User: The target is a calcium-binding protein from Cyanophyceae: MAKFHGTTKADYLLGSSSNDIIYGYQGSDTLVGEAGDDILYGGGGDDYLDGGAGNDMLRGGTGNDTLFGGAGNDTLLGGTGNDYLIGFAGNNHLKGGQGNDTLESGIGNDTLTGGAGADIFILNNPSAYAMIQDFNGRQGDMIVASYMGFYNGTFTYNSSSGALLYNEVINQQVVERQVAQLQPGTMFDVETQLMFW

The starting design is an 81-residue minibinder: EKFSKEEEEFMEKIFLELAKKLLKNGKDLNDEEVKMELAYEFIKKVVFEMFGGRPSIEDYPEIKYFLHKLLPNLEELLERQ

Folding the sequences together gives this model.
């Protein structure tokens, strides 16, 4: 386990193939964990964090941060500010925190918590599953379906169960998949609170 | 509209280089999981190289929209090389 320390200025910190701890501190930093189960702390400023391969822990801190989990089962914490979190592959945990955050699920079964503010939850893959723990339309939260995976089907939502379903035709068969789970009873209107990117 | 022709050519080059790398590694570009891997690697590389890792929130939809146009045409794009 190696430790890497930045300064109070913008730094570029590259980890090793082992389990690393990387501290950005102040400044708009770039932290790259590489392989291994890494812990990345952005600190203050607008930071870019890339976990790489392995099961990583990423904390943006304050400022408007960009967090990429990578491969493996990652935990991404935006902190304060307007953060962008993308898990990529694996079963990831994404927490936006305070501010207007964008949380993008990837391949696998991800758990997404927007936190305070008007948050965007992006769904990319109809074969994957996103648990959205705190969707709140009154705070301005929105769900976004990515054109990468959602281009030939339709969405339906069951408010009593919290299930968001996607229906498409594959090989002349209608295939129904649950692509997200909200808290049962959550008010969500597919017509006004789901967009396509 | 959002990106210049030079920027679009750069993004297309990145996309094709990543696709060729996947092919060289024995991946099947018709596999949906491989397409998603290509898409994520593309977004990450564009974010880093064109935006210094710090795009605005409005840039992400435009990057994704450009990528959406490339994926259905991947085989044609590879043949033109």

What does the site look like?

Model: All structures and binding effects here are predicted by computation, not measured in a laboratory. The site spans strands and loops, with target aromatics such as Tyr48, Phe68, Tyr84 and Trp197, the acids Asp50 and Glu104, and a helical stretch carrying Tyr147 and Met148.

The binder covers it with helices 2 and 3 and the loop between them. Its Tyr40, Val47 and Phe48 lie against the aromatic surface, while its Lys44 and Lys64 form salt bridges with target Asp50 and Glu104, respectively. Each round is compared with the parent sequence, meaning the best design so far.

User: What does H68N do in helix 3?

Model: It is predicted to be harmless, with no gain, so the parent sequence stays. Binder His68 rests against target Tyr147, and asparagine does too, suggesting that this contact does not require a ring.

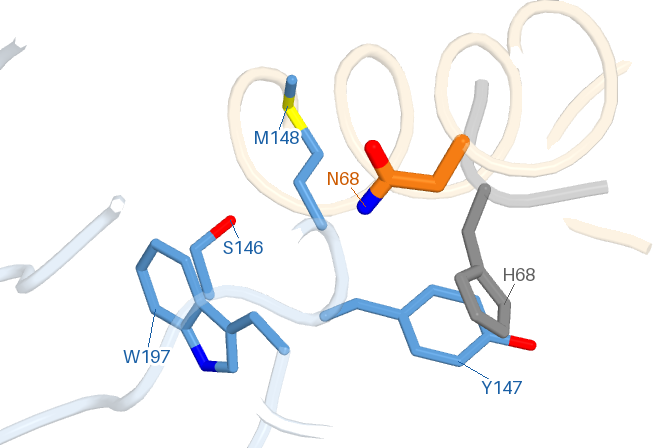
H68N is shown near target Ser146, Tyr147, Met148 and Trp197, with the old side chain gray, the new one orange and target residues blue. The close-ups each come from a single predicted structure, whose polar contacts are dashed; a bond that most other predictions lack is treated as absent in the text.

User: And F48M, in helix 2?

Model: Predicted binding is about the same, and the swap is not kept. Binder Phe48 touches target Thr30 and Tyr48, whereas methionine reaches only Tyr48. A flexible hydrophobic side chain seems an adequate substitute.

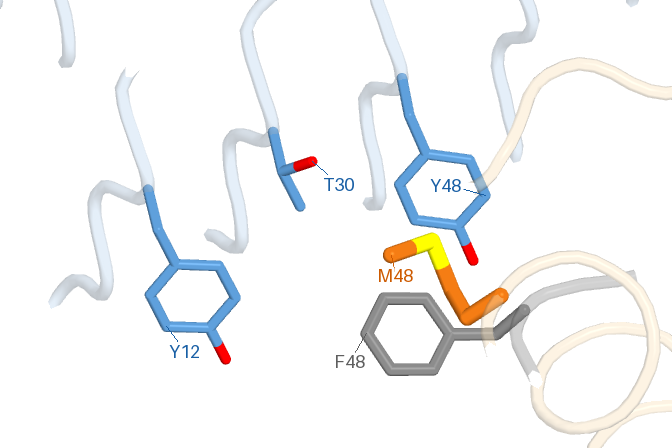
F48M is shown with target Tyr12, Thr30 and Tyr48.

User: What about K44R/L71F, in helices 2 and 3?

Model: The pair is predicted to be neutral and is set aside. Arginine preserves binder Lys44's positive charge and its salt bridge to target Asp50, though it loses target Phe68. Binder Leu71 only grazes target Met148, and phenylalanine finds no lasting partner. Elsewhere, binder Ile57 gains contact with target Tyr84.

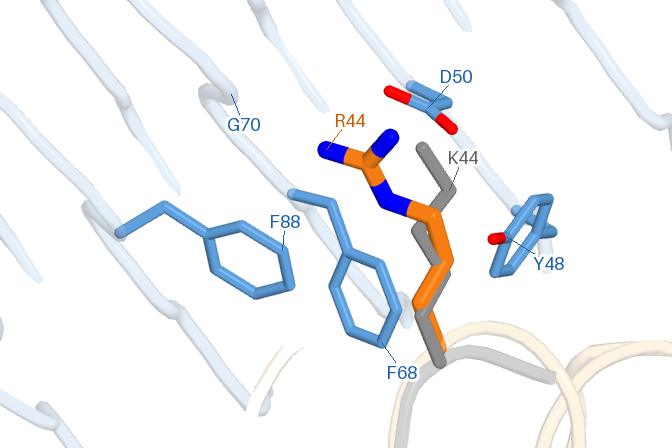
K44R is shown among target Tyr48, Asp50, Phe68, Gly70 and Phe88.

User: How does L67H fare in helix 3?

Model: The prediction is a harmless swap that leaves the parent sequence in place. Binder Leu67 sits against target Met148, which the more polar histidine hardly reaches. Other contacts shift at no evident net cost: binder Tyr40, for example, meets target Gly70 and loses its hydrogen bond to target Asn124.

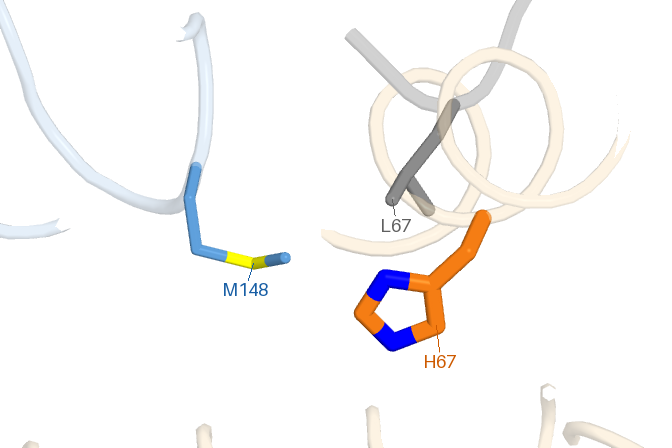
L67H is shown beside target Met148.

User: And L67V at the same position?

Model: Predicted stability is essentially unchanged, so leucine stays. Valine is smaller but still hydrophobic, and it keeps the contact with target Met148. Taken with histidine, this suggests a tolerant position.

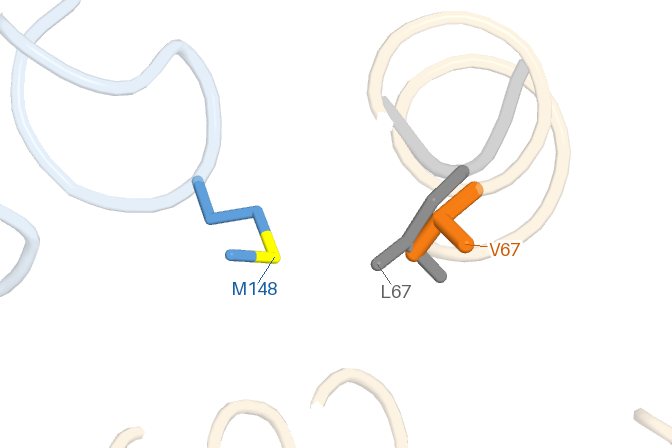
L67V is shown beside target Met148.

User: What happens with K44V/G53L, in helix 2 and the loop?

Model: This round is predicted to destabilize the complex and is dropped. In the parent sequence, Lys44 pairs with target Asp50, and Gly53 skims target Tyr48 and Thr66. The variant cannot be placed reliably, so its contacts are unknown. Losing the charge or crowding the loop could each contribute.

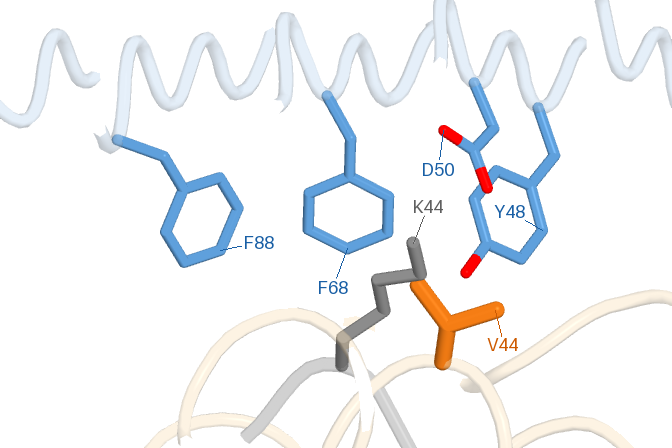
K44V is shown with target Tyr48, Asp50, Phe68 and Phe88.

User: What does K44N do alone?

Model: It is predicted to be harmful, so lysine remains. No dependable bound arrangement emerges. Asparagine is short and neutral, so it probably cannot replace the salt bridge to target Asp50 or lysine's reach across target Phe68 and Phe88.

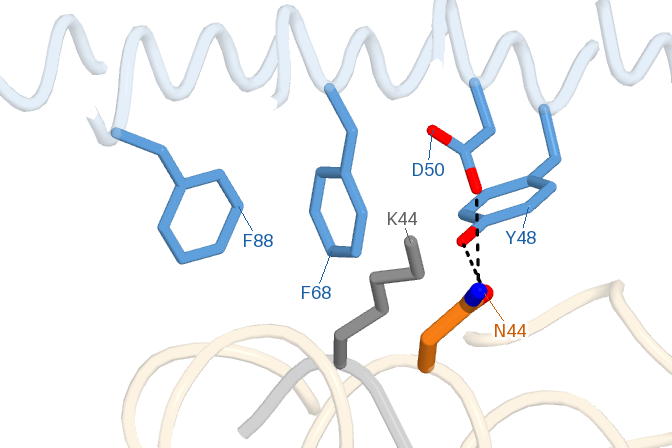
K44N is shown with target Tyr48, Asp50, Phe68 and Phe88.

User: How about R54Y in the loop?

Model: The complex is predicted to be less stable, and the swap is discarded. Binder Arg54 hydrogen-bonds to the backbone of target Ser28, Asp29 and Asp46. With tyrosine, the binder's placement is uncertain; a lone hydroxyl is plausibly a poor substitute for arginine's spread of hydrogen-bond donors.

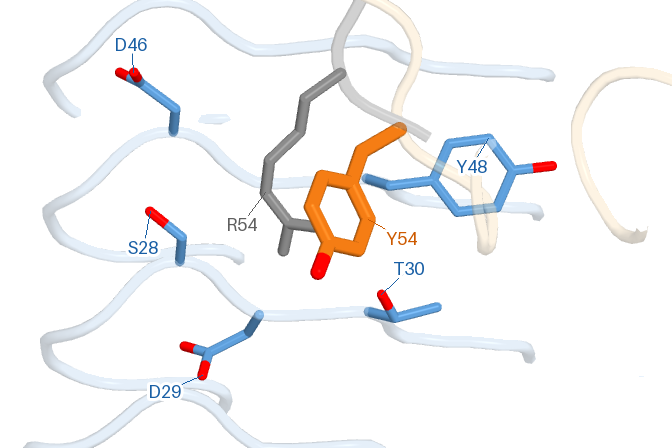
R54Y is shown near target Ser28, Asp29, Thr30, Asp46 and Tyr48.

User: What comes of M36W, in helix 2?

Model: It is predicted to be harmless but no better, and is not adopted. Binder Met36 touches target Ile107 and Met148. Tryptophan keeps both and adds target Asn124 and Asn125, so covering more surface does not automatically improve a design.

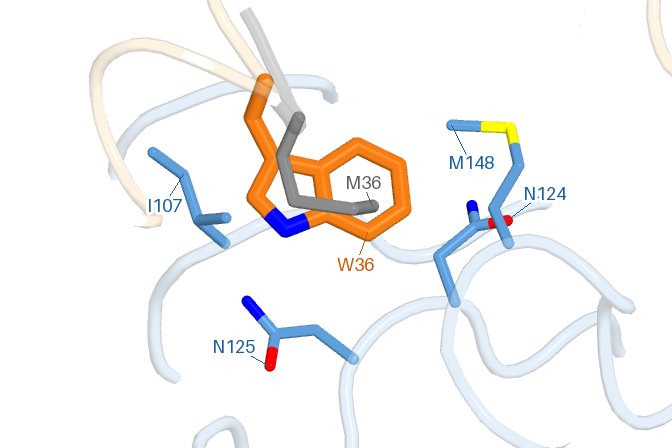
M36W is shown with target Ile107, Asn124, Asn125 and Met148.

User: And N30R, in the loop before helix 2?

Model: No real change in binding is predicted, and the parent sequence stands. Neither asparagine nor arginine at this binder position engages the target consistently, so the added charge apparently has no partner there.

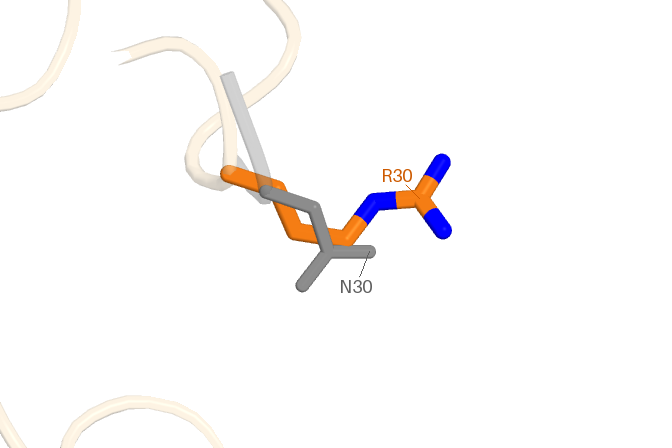
N30R is shown with no target residue close enough to draw.

User: What about K64A/L67M, both in helix 3?

Model: Together they are predicted to be harmful and are not kept. Binder Lys64 pairs with target Glu104 and binder Leu67 meets target Met148, but the variant has no trustworthy docked structure. Since position 67 tolerates other swaps, the missing lysine charge is the likelier cause, though this round does not isolate it.

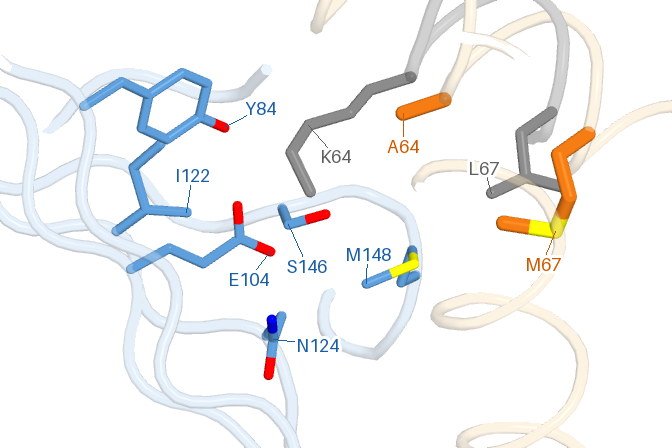
K64A/L67M is shown with target Tyr84, Glu104, Ile122, Asn124, Ser146 and Met148.

User: What does P61K do in helix 3?

Model: It is predicted to stabilize the complex greatly, and it joins the parent sequence. Like proline, binder Lys61 lies against target Trp197. The contact changes are elsewhere: binder Glu37 meets target Phe88, while binder Tyr40 gains target Phe68 and trades its hydrogen bond with target Asn124 for one to the backbone of target Gly70.

Proline restricts the backbone and lacks an amide hydrogen, so replacing it may let the helices settle better onto the site. That is an inference, as the local contact does not explain the gain.

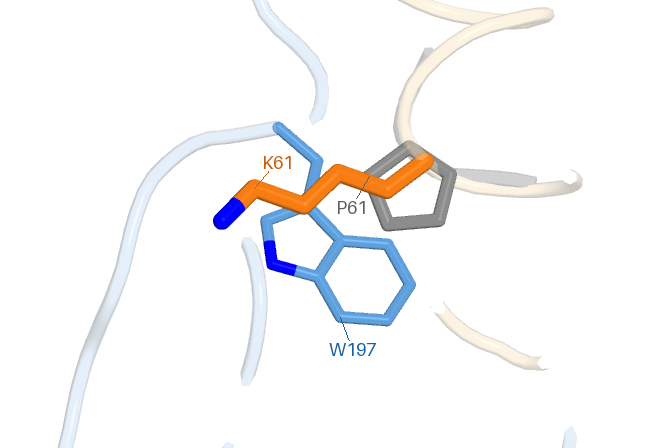
P61K is shown beside target Trp197.

User: How does P55Y/S56F fare in the loop?

Model: A large loss of stability is predicted, so neither swap carries forward. In the parent sequence, Pro55 and Ser56 both hydrogen-bond through their backbones to target Tyr84. Binder Tyr55 instead lies against target Thr66 and Phe68, and binder Phe56 has no persistent contact. Binder Tyr40 also loses its bond to target Gly70. The bulky rings may reshape a loop whose backbone already fits the site.

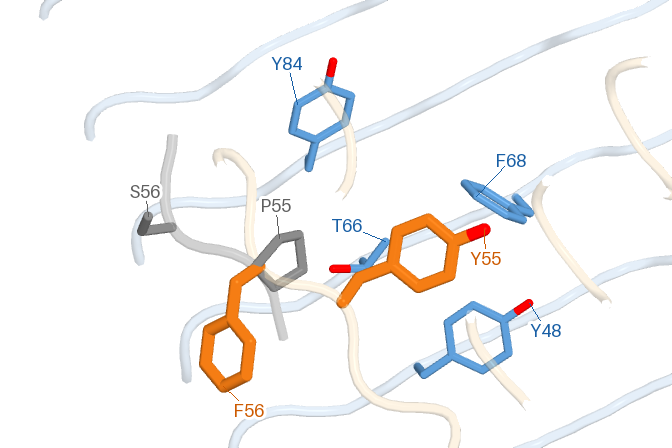
P55Y/S56F is shown with target Tyr48, Thr66, Phe68 and Tyr84.

User: And E33L/G53E, in helix 2 and the loop?

Model: This pair is predicted to be very harmful and is dropped. Binder position 33 touches target Ile107 either way. Binder Gly53 has a backbone hydrogen bond to target Thr66, whereas glutamate merely brushes target Tyr48. Bonds from binder Tyr40 and Arg54 to the backbone of target Gly70 and Asp46 also disappear. The loop may need glycine's small size and flexibility, although neither swap is tested alone.

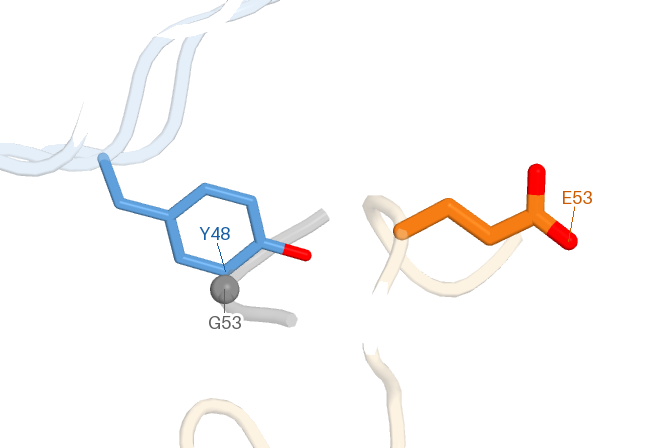
G53E is shown near target Tyr48, with the old binder laid onto the new pose.

User: What happens with K64Y/H68Y in helix 3?

Model: The swaps are predicted to destabilize the complex, leaving the parent sequence as it is. Binder Tyr64 hydrogen-bonds to target Glu104 and Asn124 but cannot form lysine's salt bridge with Glu104. Binder Tyr68 retains histidine's contact with target Tyr147. Meanwhile, binder Tyr40 gives up target Phe68 and its Gly70 bond for target Ser105, Gly106 and Asn124. Either the lost charge or this shift could be responsible.

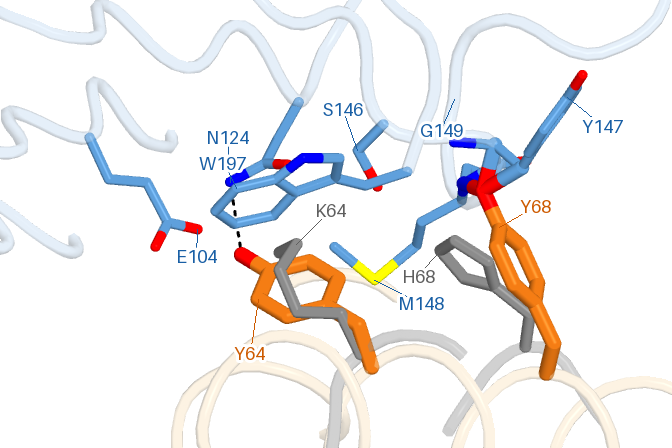
K64Y/H68Y is shown with target Glu104, Asn124, Ser146, Tyr147 and their neighbors.

User: What about K44F in helix 2?

Model: Predicted stability falls sharply, and lysine stays. Binder Lys44 contacts target Phe68 and pairs with target Asp50, while the variant has no clear binding position. A ring might suit the aromatic neighbors, but it cannot complement the acid. With only arginine tolerated among the replacements, positive charge appears to be what matters.

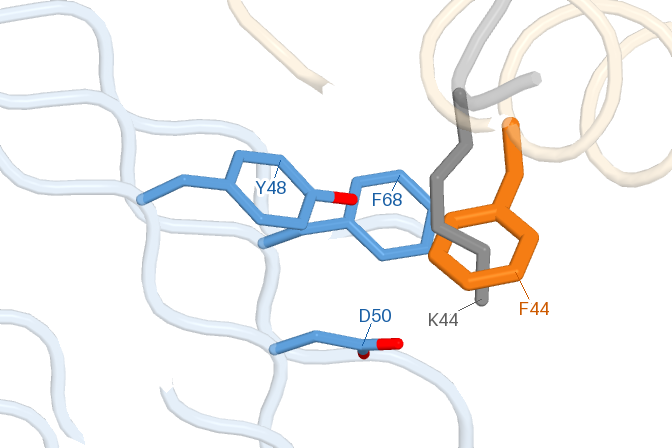
K44F is shown with target Tyr48, Asp50 and Phe68.

User: How does M36H/I43T do, both in helix 2?

Model: The pair is predicted to be helpful, and both swaps enter the parent sequence. Binder Met36 touches target Ile107, Asn124 and Met148; histidine keeps Ile107 and meets target Asn125, a reasonable neighbor for a polar ring. Binder position 43 has no regular target contact before or after, and binder Lys64 loses its hydrogen bond to target Asn124. These contacts do not clearly explain the gain, and neither swap can be credited alone.

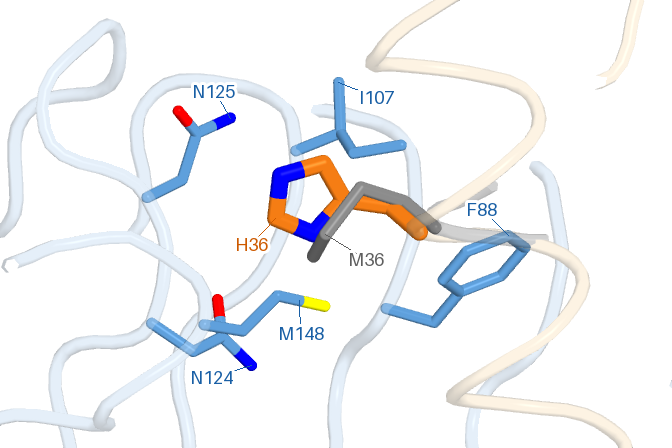
M36H is shown with target Phe88, Ile107, Asn124, Asn125 and Met148.

User: And I57L/L71K, in helix 3?

Model: A harmful effect is predicted, so the pair is not kept. Like isoleucine, binder Leu57 has a backbone bond to target Tyr84 and touches target Ile120 and Trp197, but it no longer nestles against target Tyr84 and Thr102. Binder Lys71 loses leucine's contact with target Met148, and binder Tyr65 parts from target Tyr147 and Trp197. Looser hydrophobic packing along the helix is a plausible cause.

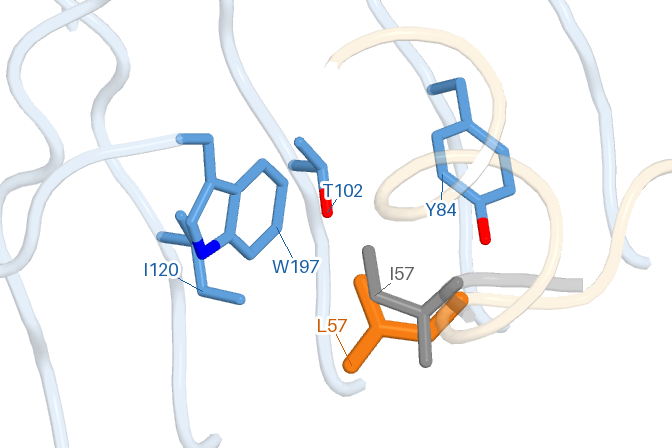
I57L is shown with target Tyr84, Thr102, Ile120 and Trp197.

User: Which design is best overall?

Model: The one carrying M36H/I43T/P61K, which is predicted to form a far more stable complex than the start, with a confidently modelled interface. Its sequence is: EKFSKEEEEFMEKIFLELAKKLLKNGKDLNDEEVKHELAYEFTKKVVFEMFGGRPSIEDYKEIKYFLHKLLPNLEELLERQ

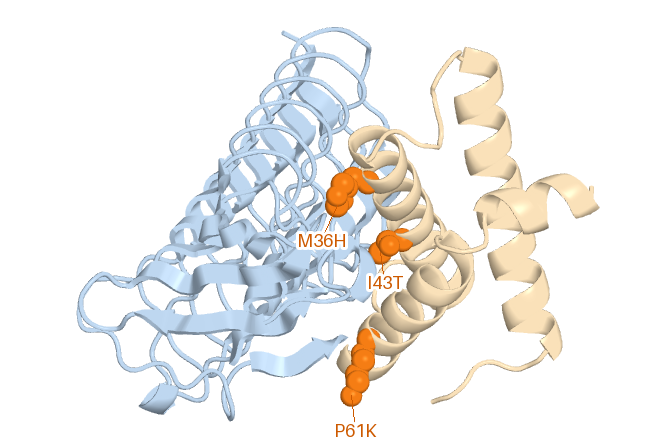
The whole final complex is shown with the target pale blue, the binder pale orange and the side chains of M36H/I43T/P61K as orange spheres.

User: What does this target want from a binder?

Model: The predictions favor hydrophobic coverage of its aromatic surface, with long, positive side chains facing its acids. That means lysine, or perhaps arginine, at binder position 44 for target Asp50, and lysine at 64 for target Glu104. Binder Tyr40, Val47 and Phe48 cover the region around target Phe68 and Tyr48, while binder Ile57, Tyr60 and Tyr65 span the patch from target Tyr84 to Trp197.

They also favor preserving the binder loop from Gly53 to Ser56, whose backbone bonds to target Thr66 and Tyr84 and whose Arg54 bonds to the backbone of target Asp46. In the binder's helices, lysine is strongly preferred to proline at 61, and His36 with Thr43 helps as a pair. Binder positions 30, 48, 67 and 68 tolerate the single swaps tried, without benefit.

The predictions argue against removing the positive charges at binder positions 44, 54 and 64, putting bulky residues into that loop, or loosening the hydrophobic contacts of binder Ile57 and Leu71 together.